The starting design was a 120-residue nanobody (VHH) modelled against large ribosomal subunit protein bL21 from Bacillus cereus, with its three CDR loops resting on a patch of target strands and adjoining loops.

Target sequence: MYAIIETGGKQIKVEAGQAIYIEKLDVEAGETVTFDKVLFVGGENVKVGSPVVEGATVTAKVEKQGRAKKIIVFKYKAKKNNRKKQGHRQPYTKLVVEAINA

Starting nanobody: EVQLVESGGGLVQPGGSLTLSCAASGSTSDIIFTAWYRQAPGKKRELVAGIDSDGTLSYMDSVKGRFTISRDNAKNSVYLQMNSLRAEDTAVYYCAAFALDSSGRLLPYWGQGTLVTVSS

A model of the two together, with the target as the first chain:
């Protein structure tokens, strides 16, 4: 059984036990997050959203907050020959899917 | 946009077989689920069988072991092989495709329907 959920304007296919990486949520590790925008539930008993599957949710446990691999940005300074390298790392929340409640 | 054209319906005796075909055209790359639905007079439209983009199959309980859904990606076509037909299978059968739009909404597309009549 899997679901397609919408979070942060993106569609994500999820299964119980799967790790997923989404845009940072303001949550702590060990918290449970509930996704209520379930677009589709697949598997043996399919449910199709109109636009969402009524009463369906996905619960996931927050595993950690992290930042993606850095992006190097060159900033030219007025000083001669001195270029400042800036790493910019996109924050994310890692979750482990606990259940698809359909 | 997705266009669906069904064919293969007709009159059949109990215990007989039919193959329904559904040809898809248009923007087919965004389809996540293609399915056969049916609607008998005075009843709600119900999902009969479906196939998702990963090839996972689903069937309603009353047709398991009798109906087989399959897909030919080269022809953008989905088929429903119906065996051991019963009077209760009499309905208009609709092909449906479900696609995500650019805003993440799941939009249904329907064919015109094809009538299957199983004489009792």
């Amino acid at each position: 059984m899997y679901a397609i959920i919408e979070t942060g304007g993106k569609q994500i296919k999820v299964e119980a036990g799967q790790a997923i990486y989404i845009e940072k949520l303001d949550v702590e590790a060990g918290e449970t997050v509930t996704f209520d925008k379930v677009l589709f539930v697949g598997g043996e008993n399919v449910k199709v959203g109109s636009p969402v599957v009524e009463g369906a949710t996905v619960t996931a446990k927050v595993e950690k907050q992290g930042r993606a691999k850095k992006i190097i940005v060159f900033k030219y300074k007025a000083k001669k020959n001195n270029r400042k390298k800036q790493g910019h790392r996109q924050p994310y929340t890692k979750l482990v899917v606990e259940a698809i409640n359909a | 946009e997705v266009q669906l054209v069904e064919s293969g319906g007709g009159l059949v005796q109990p215990g007989g077989s039919l193959t329904l075909s559904c040809a898809a055209s248009g923007s087919t790359s965004d389809i996540i689920f293609t399915a056969w639905y049916r609607q008998a007079p005075g009843k709600k439209r119900e999902l009969v069988a479906g196939i998702d983009s990963d090839g996972t199959l689903s069937y309603m309980d009353s047709v398991k072991g009798r109906f087989t859904i399959s897909r030919d990606n080269a022809k953008n076509s989905v088929y429903l092989q119906m065996n051991s037909l019963r009077a209760e299978d009499t309905a208009v059968y609709y092909c449906a495709a479900f696609a995500l739009d650019s805003s993440g909404r799941l939009l249904p597309y329907w064919g015109q329907g094809t009538l299957v009549t199983v004489s009792s």

Numbering runs sequentially along each chain, not by an antibody scheme. The binder's I32 and F33 (CDR1), L47 (framework), and F98 and L106 (CDR3) together covered the hydrophobic target residues F40, V46 and V48. Around them, binder D52 hydrogen-bonded to target Y2, binder S58 lay against target E44 and V46, and binder L100 met target Q11. Binder D54 and K64 formed salt bridges with target K13 and E44, respectively. All structures and binding effects described here are computed predictions, not experimental measurements.

## Variant 1: G104Y

The G104Y substitution gave a tighter predicted binder than the start. Glycine at this CDR3 position had only grazed target E6, Q11 and L39, whereas tyrosine lay against target E6, G9 and Q11. The ring probably filled unused space, outweighing the packing lost between binder D52 and target Y2. This became the working design.

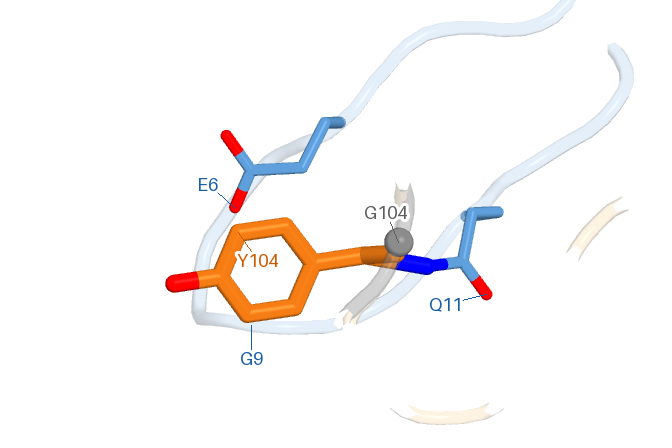
G104Y beside target E6, G9 and Q11, with the old side chain gray, the new one orange and target residues blue. Throughout, dashed lines are the polar contacts of just the one model drawn; the description keeps to bonds found in a majority of the models.

## Variant 2: L100I and S103R

With L100I and S103R applied in CDR3, predicted binding was greatly reduced. L100 had touched target I4 and Q11, while S103 had no steady partner. The variant could not be placed reliably, so contacts cannot show whether the altered branching or the added charge was responsible.

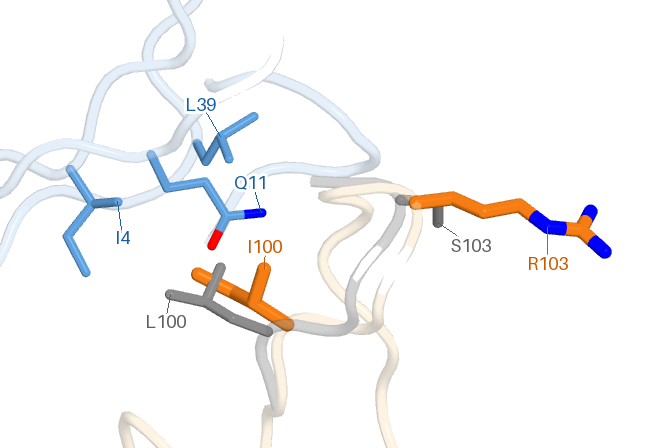
L100I and S103R with target I4, Q11 and L39.

## Variant 3: F33L and Y104G

The prediction for F33L with Y104G was a large loss. No dependable binding arrangement emerged. Y104G removed the ring beside target E6, G9 and Q11, but the start had formed an interface with that glycine. As F33L was the only difference from the start, leucine probably covered target F40, V46 and V48 less well than phenylalanine.

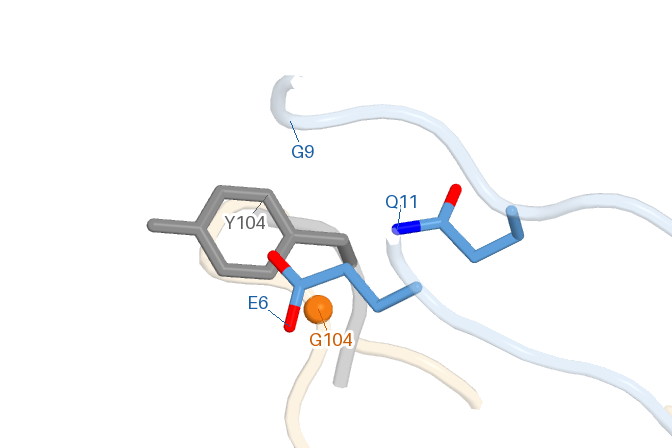
Y104G with target E6, G9 and Q11.

## Variant 4: T56Q and Y104R

The modelled outcome of T56Q and Y104R was much weaker engagement. In CDR2, glutamine kept threonine's contact with target G43. Arginine lay against target K10 and Q11 and made a backbone hydrogen bond to Q11, but gave up tyrosine's contacts with target E6 and G9. That exchange is the likelier cause, though neither substitution was tested alone.

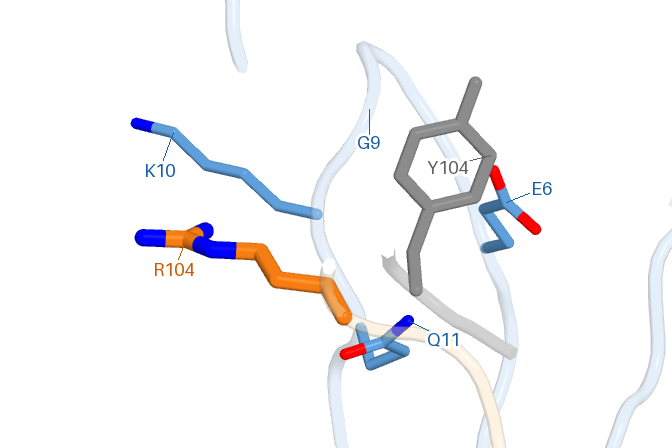
Y104R with target E6, G9, K10 and Q11.

## Variant 5: S58R and Y104V

Predicted binding placed S58R with Y104V far below the working design. S58 had contacted target E44, so arginine might have offered a salt bridge, but no reliable interface appeared. Valine may have been too short to replace tyrosine against target E6, G9 and Q11.

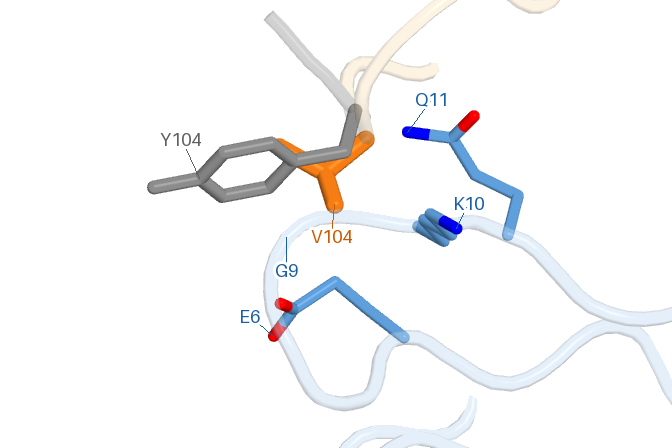
Y104V laid onto the earlier design's pose, with target E6, G9, K10 and Q11.

## Variant 6: D52Q and S58Y

Together, D52Q and S58Y produced a binder predicted to be tighter than the working design. Glutamine kept the hydrogen bond to target Y2, added one to the backbone of target G43 and reached target V46. Tyrosine rested on target N45 and V46, where serine had met E44.

The larger side chains apparently fitted CDR2 more closely to this target loop, despite losing the salt bridge from binder D54 to target K13. Neither can take sole credit, and both joined Y104 in the working design.

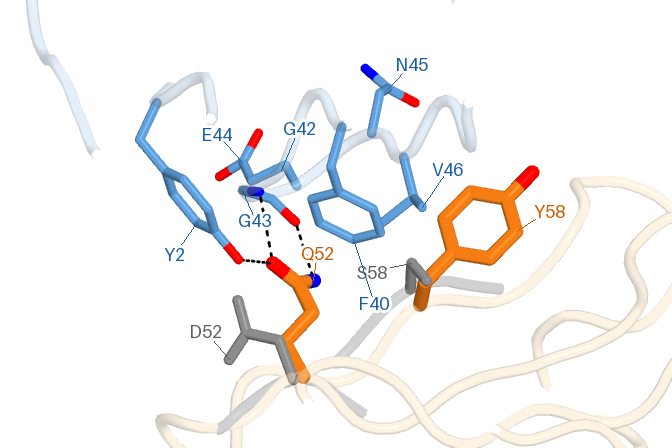
D52Q and S58Y with target Y2, F40 and G42 through V46.

## Variant 7: F33E and F98W

With F33E and F98W in place, expected binding fell sharply. F33 had covered target F40, V46 and V48, and F98 had also touched V48. The new arrangement was uncertain, but burying a carboxylate among hydrophobic groups is generally costly, and tryptophan may have added crowding.

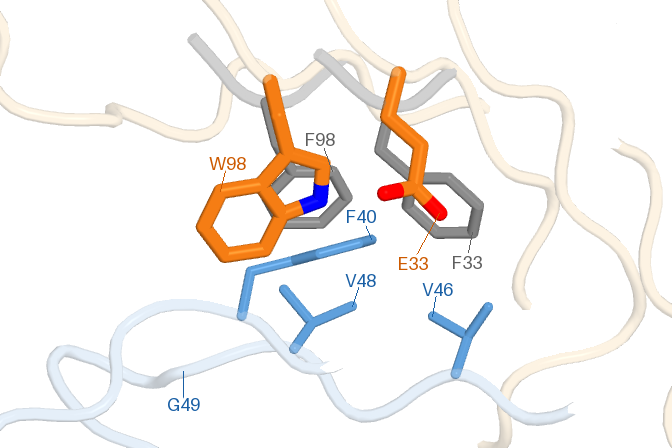
F33E and F98W laid onto the earlier design's pose, with target F40, V46, V48 and G49.

## Variant 8: Y58F and F98M

The computed result for Y58F with F98M was a heavy loss. One removed a hydroxyl from the ring against target N45 and V46, and the other replaced the ring against target V48 with a flexible chain. Both are chemically mild, and without a trustworthy placement the contacts do not explain the drop.

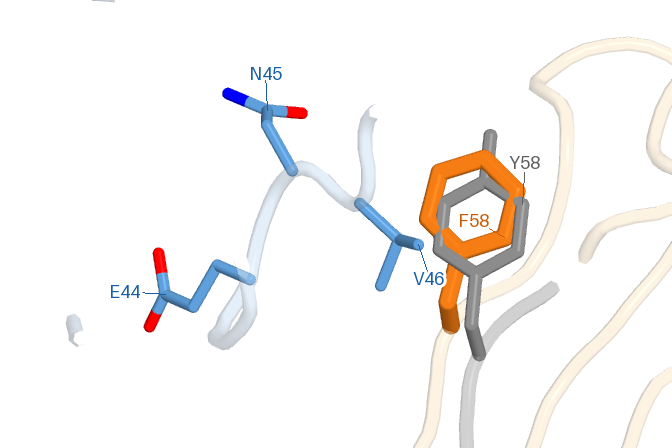
Y58F with target E44, N45 and V46.

## Variant 9: F33Y and D101E

The predicted effect of F33Y and D101E was a steep decline in binding. The complex was left poorly defined. A hydroxyl may have been unwelcome against target F40, V46 and V48, or glutamate may have disturbed CDR3 where D101 had made a backbone hydrogen bond to target Q11.

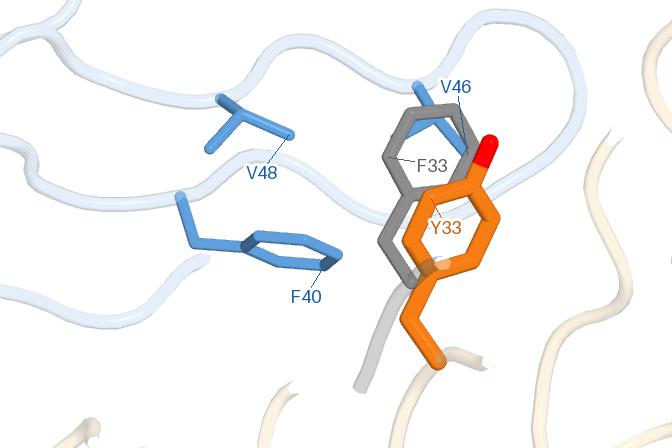
F33Y with target F40, V46 and V48.

## Variant 10: Q52D and F98G

Modelling ranked Q52D with F98G far beneath the working design. It found no convincing way to seat the variant. The shorter aspartate presumably surrendered glutamine's reach to target G43 and V46, while glycine removed the ring against target V48 and may have loosened CDR3.

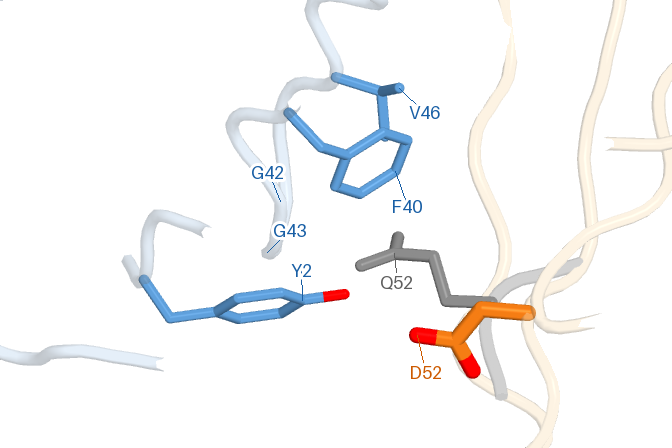
Q52D laid onto the earlier design's pose, with target Y2, F40, G42, G43 and V46.

## Variant 11: Q52M and Y104R

Combining Q52M and Y104R gave a far looser predicted binder. Its position was unresolved, but methionine lacks the amide suited to hydrogen bonding with target Y2 and G43. Y104 had by now been lying against target E6, G9, K10 and Q11 and hydrogen-bonding to the G9 backbone, a fit arginine may again have failed to match.

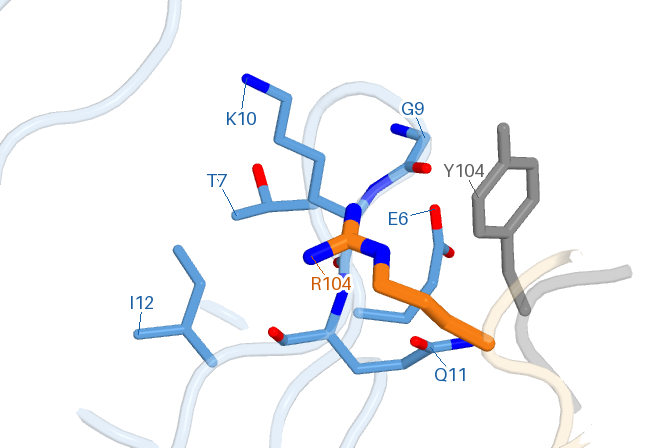
Y104R laid onto the earlier design's pose, with target E6, T7 and G9 through I12.

## Variant 12: F33W and Y58L

With F33W and Y58L introduced, modelled binding was much diminished. No firm contacts could be assigned. Tryptophan may have been too bulky against target F40, V46 and V48, or leucine too small to replace the ring on target N45 and V46.

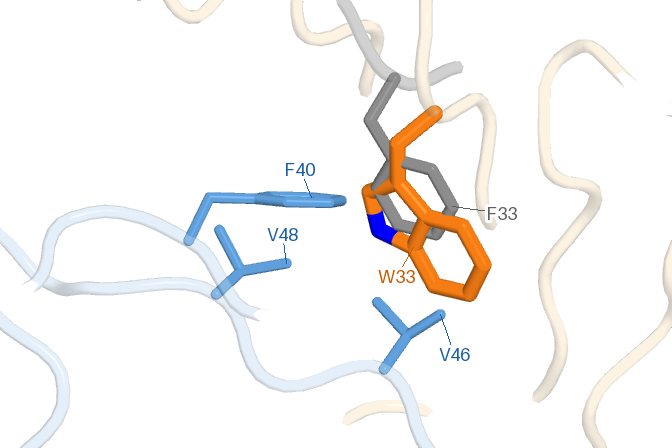
F33W with target F40, V46 and V48.

## Variant 13: I32Y and F98L

The forecast for I32Y with F98L was a major loss of binding. The side chain facing target F40 grew, while the one facing target V48 shrank. The variant had no dependable placement, suggesting that this patch needed particular shapes as well as hydrophobic surface.

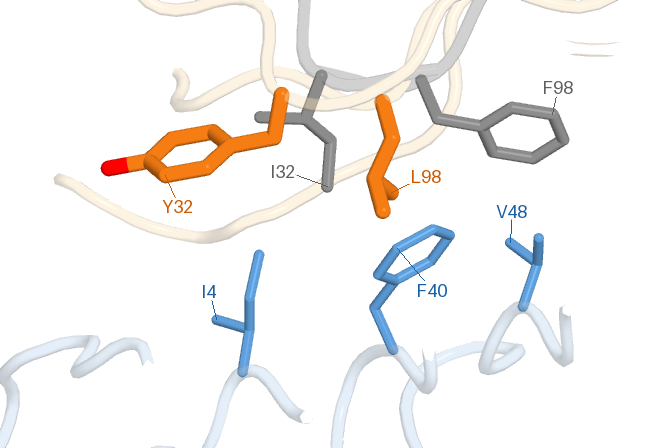
I32Y and F98L with target I4, F40 and V48.

## Variant 14: L100G and Y104F

The outcome of L100G and Y104F was an improvement in predicted binding. Glycine only brushed target Q11, where leucine had rested. Phenylalanine kept tyrosine's contact with target E6 but lost those with G9, K10 and Q11, including the hydrogen bond.

The gains lay elsewhere: binder I32 reached target I4, and binder R105 made a backbone hydrogen bond to target Q11. The trimmed CDR3 may have let the nanobody settle differently, though the two substitutions' effects cannot be separated. Both entered the working design.

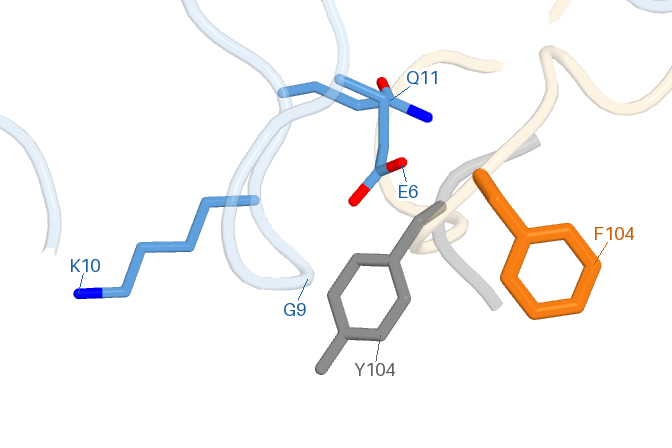
Y104F with target E6, G9, K10 and Q11.

## Variant 15: F33W and Y58L

Applied to the new working design, F33W and Y58L fell far below it in predicted binding. Again the binder could not be positioned with confidence. The altered CDR3 evidently did not compensate for replacing the rings that covered target F40, N45, V46 and V48.

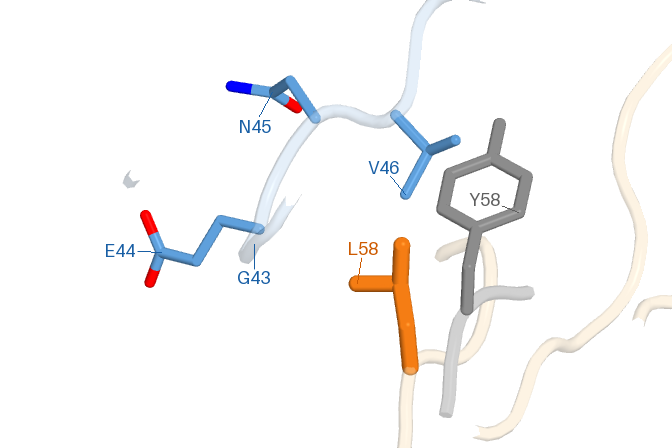
Y58L with target G43, E44, N45 and V46.

## Variant 16: I32V and Q52T

The I32V and Q52T variant was predicted to bind much more loosely than the working design. Its geometry was uncertain, but both side chains were shorter. Valine may have fallen short of target I4 and F40, and threonine of the hydrogen bonds to target Y2 and G43.

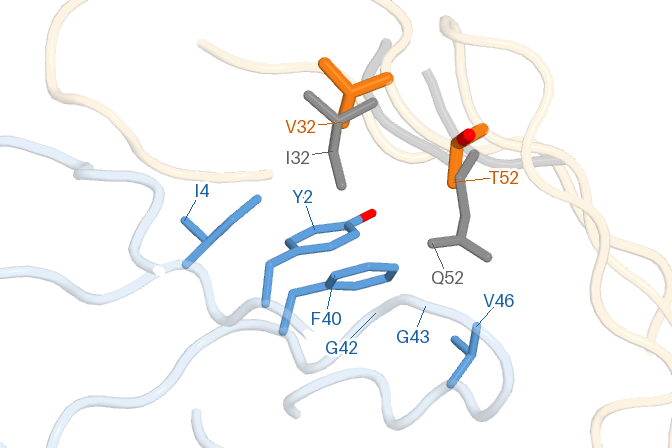
I32V and Q52T laid onto the earlier design's pose, with target Y2, I4, F40, G42, G43 and V46.

## Variant 17: T56Q and S103K

With T56Q and S103K applied, predicted binding was roughly maintained. Glutamine rested on target G43, which threonine had only skimmed. Lysine grazed target E6 and Q11 as serine had, along with G9 and L39. Both positions seemed peripheral, which adds to the suspicion that Y104R drove the loss in variant 4. The working design stayed unchanged.

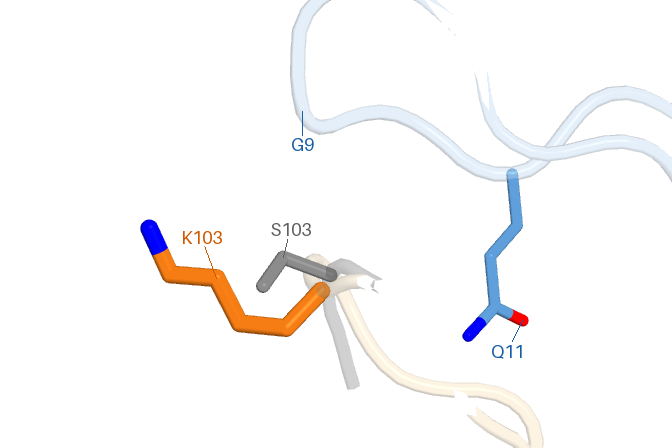
S103K with target G9 and Q11.

## The final design

The best design was variant 14, which carried D52Q, S58Y, L100G and G104F relative to the start. It was predicted to bind far better than the start, with a confidently modelled interface.

Final nanobody: EVQLVESGGGLVQPGGSLTLSCAASGSTSDIIFTAWYRQAPGKKRELVAGIQSDGTLYYMDSVKGRFTISRDNAKNSVYLQMNSLRAEDTAVYYCAAFAGDSSFRLLPYWGQGTLVTVSS

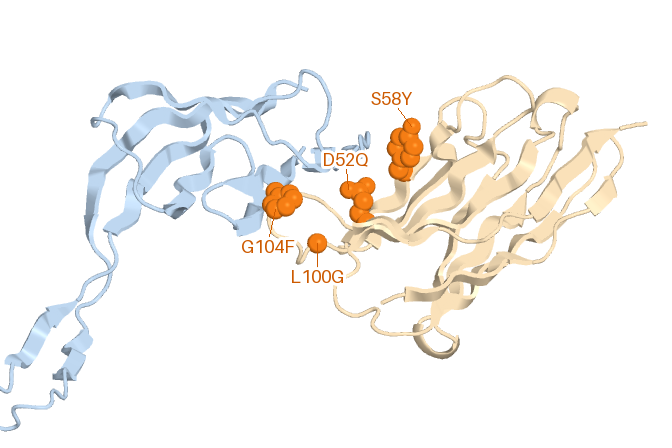
The final complex, with the target pale blue, the binder pale orange and side chains that differ from the start as orange spheres.

## What this target wants

The predictions favored a closely fitted hydrophobic cover for target F40, V46 and V48, supplied by binder I32, F33, L47, F98 and L106. Every variant that changed position 32, 33 or 98 fared far worse, although each carried two substitutions. In CDR2, they favored glutamine at 52, long enough to hydrogen-bond to both target Y2 and the G43 backbone, paired with tyrosine at 58 against target N45 and V46.

In CDR3, they favored an aromatic ring at 104 against target E6, best as phenylalanine alongside glycine at 100, with binder R105 making a backbone hydrogen bond to target Q11. Positions 56 and 103 appeared to allow some latitude. The predictions argued against adding charge to the hydrophobic patch, resizing the side chains that cover it, giving up the amide at 52, or placing a small or positively charged residue at 104.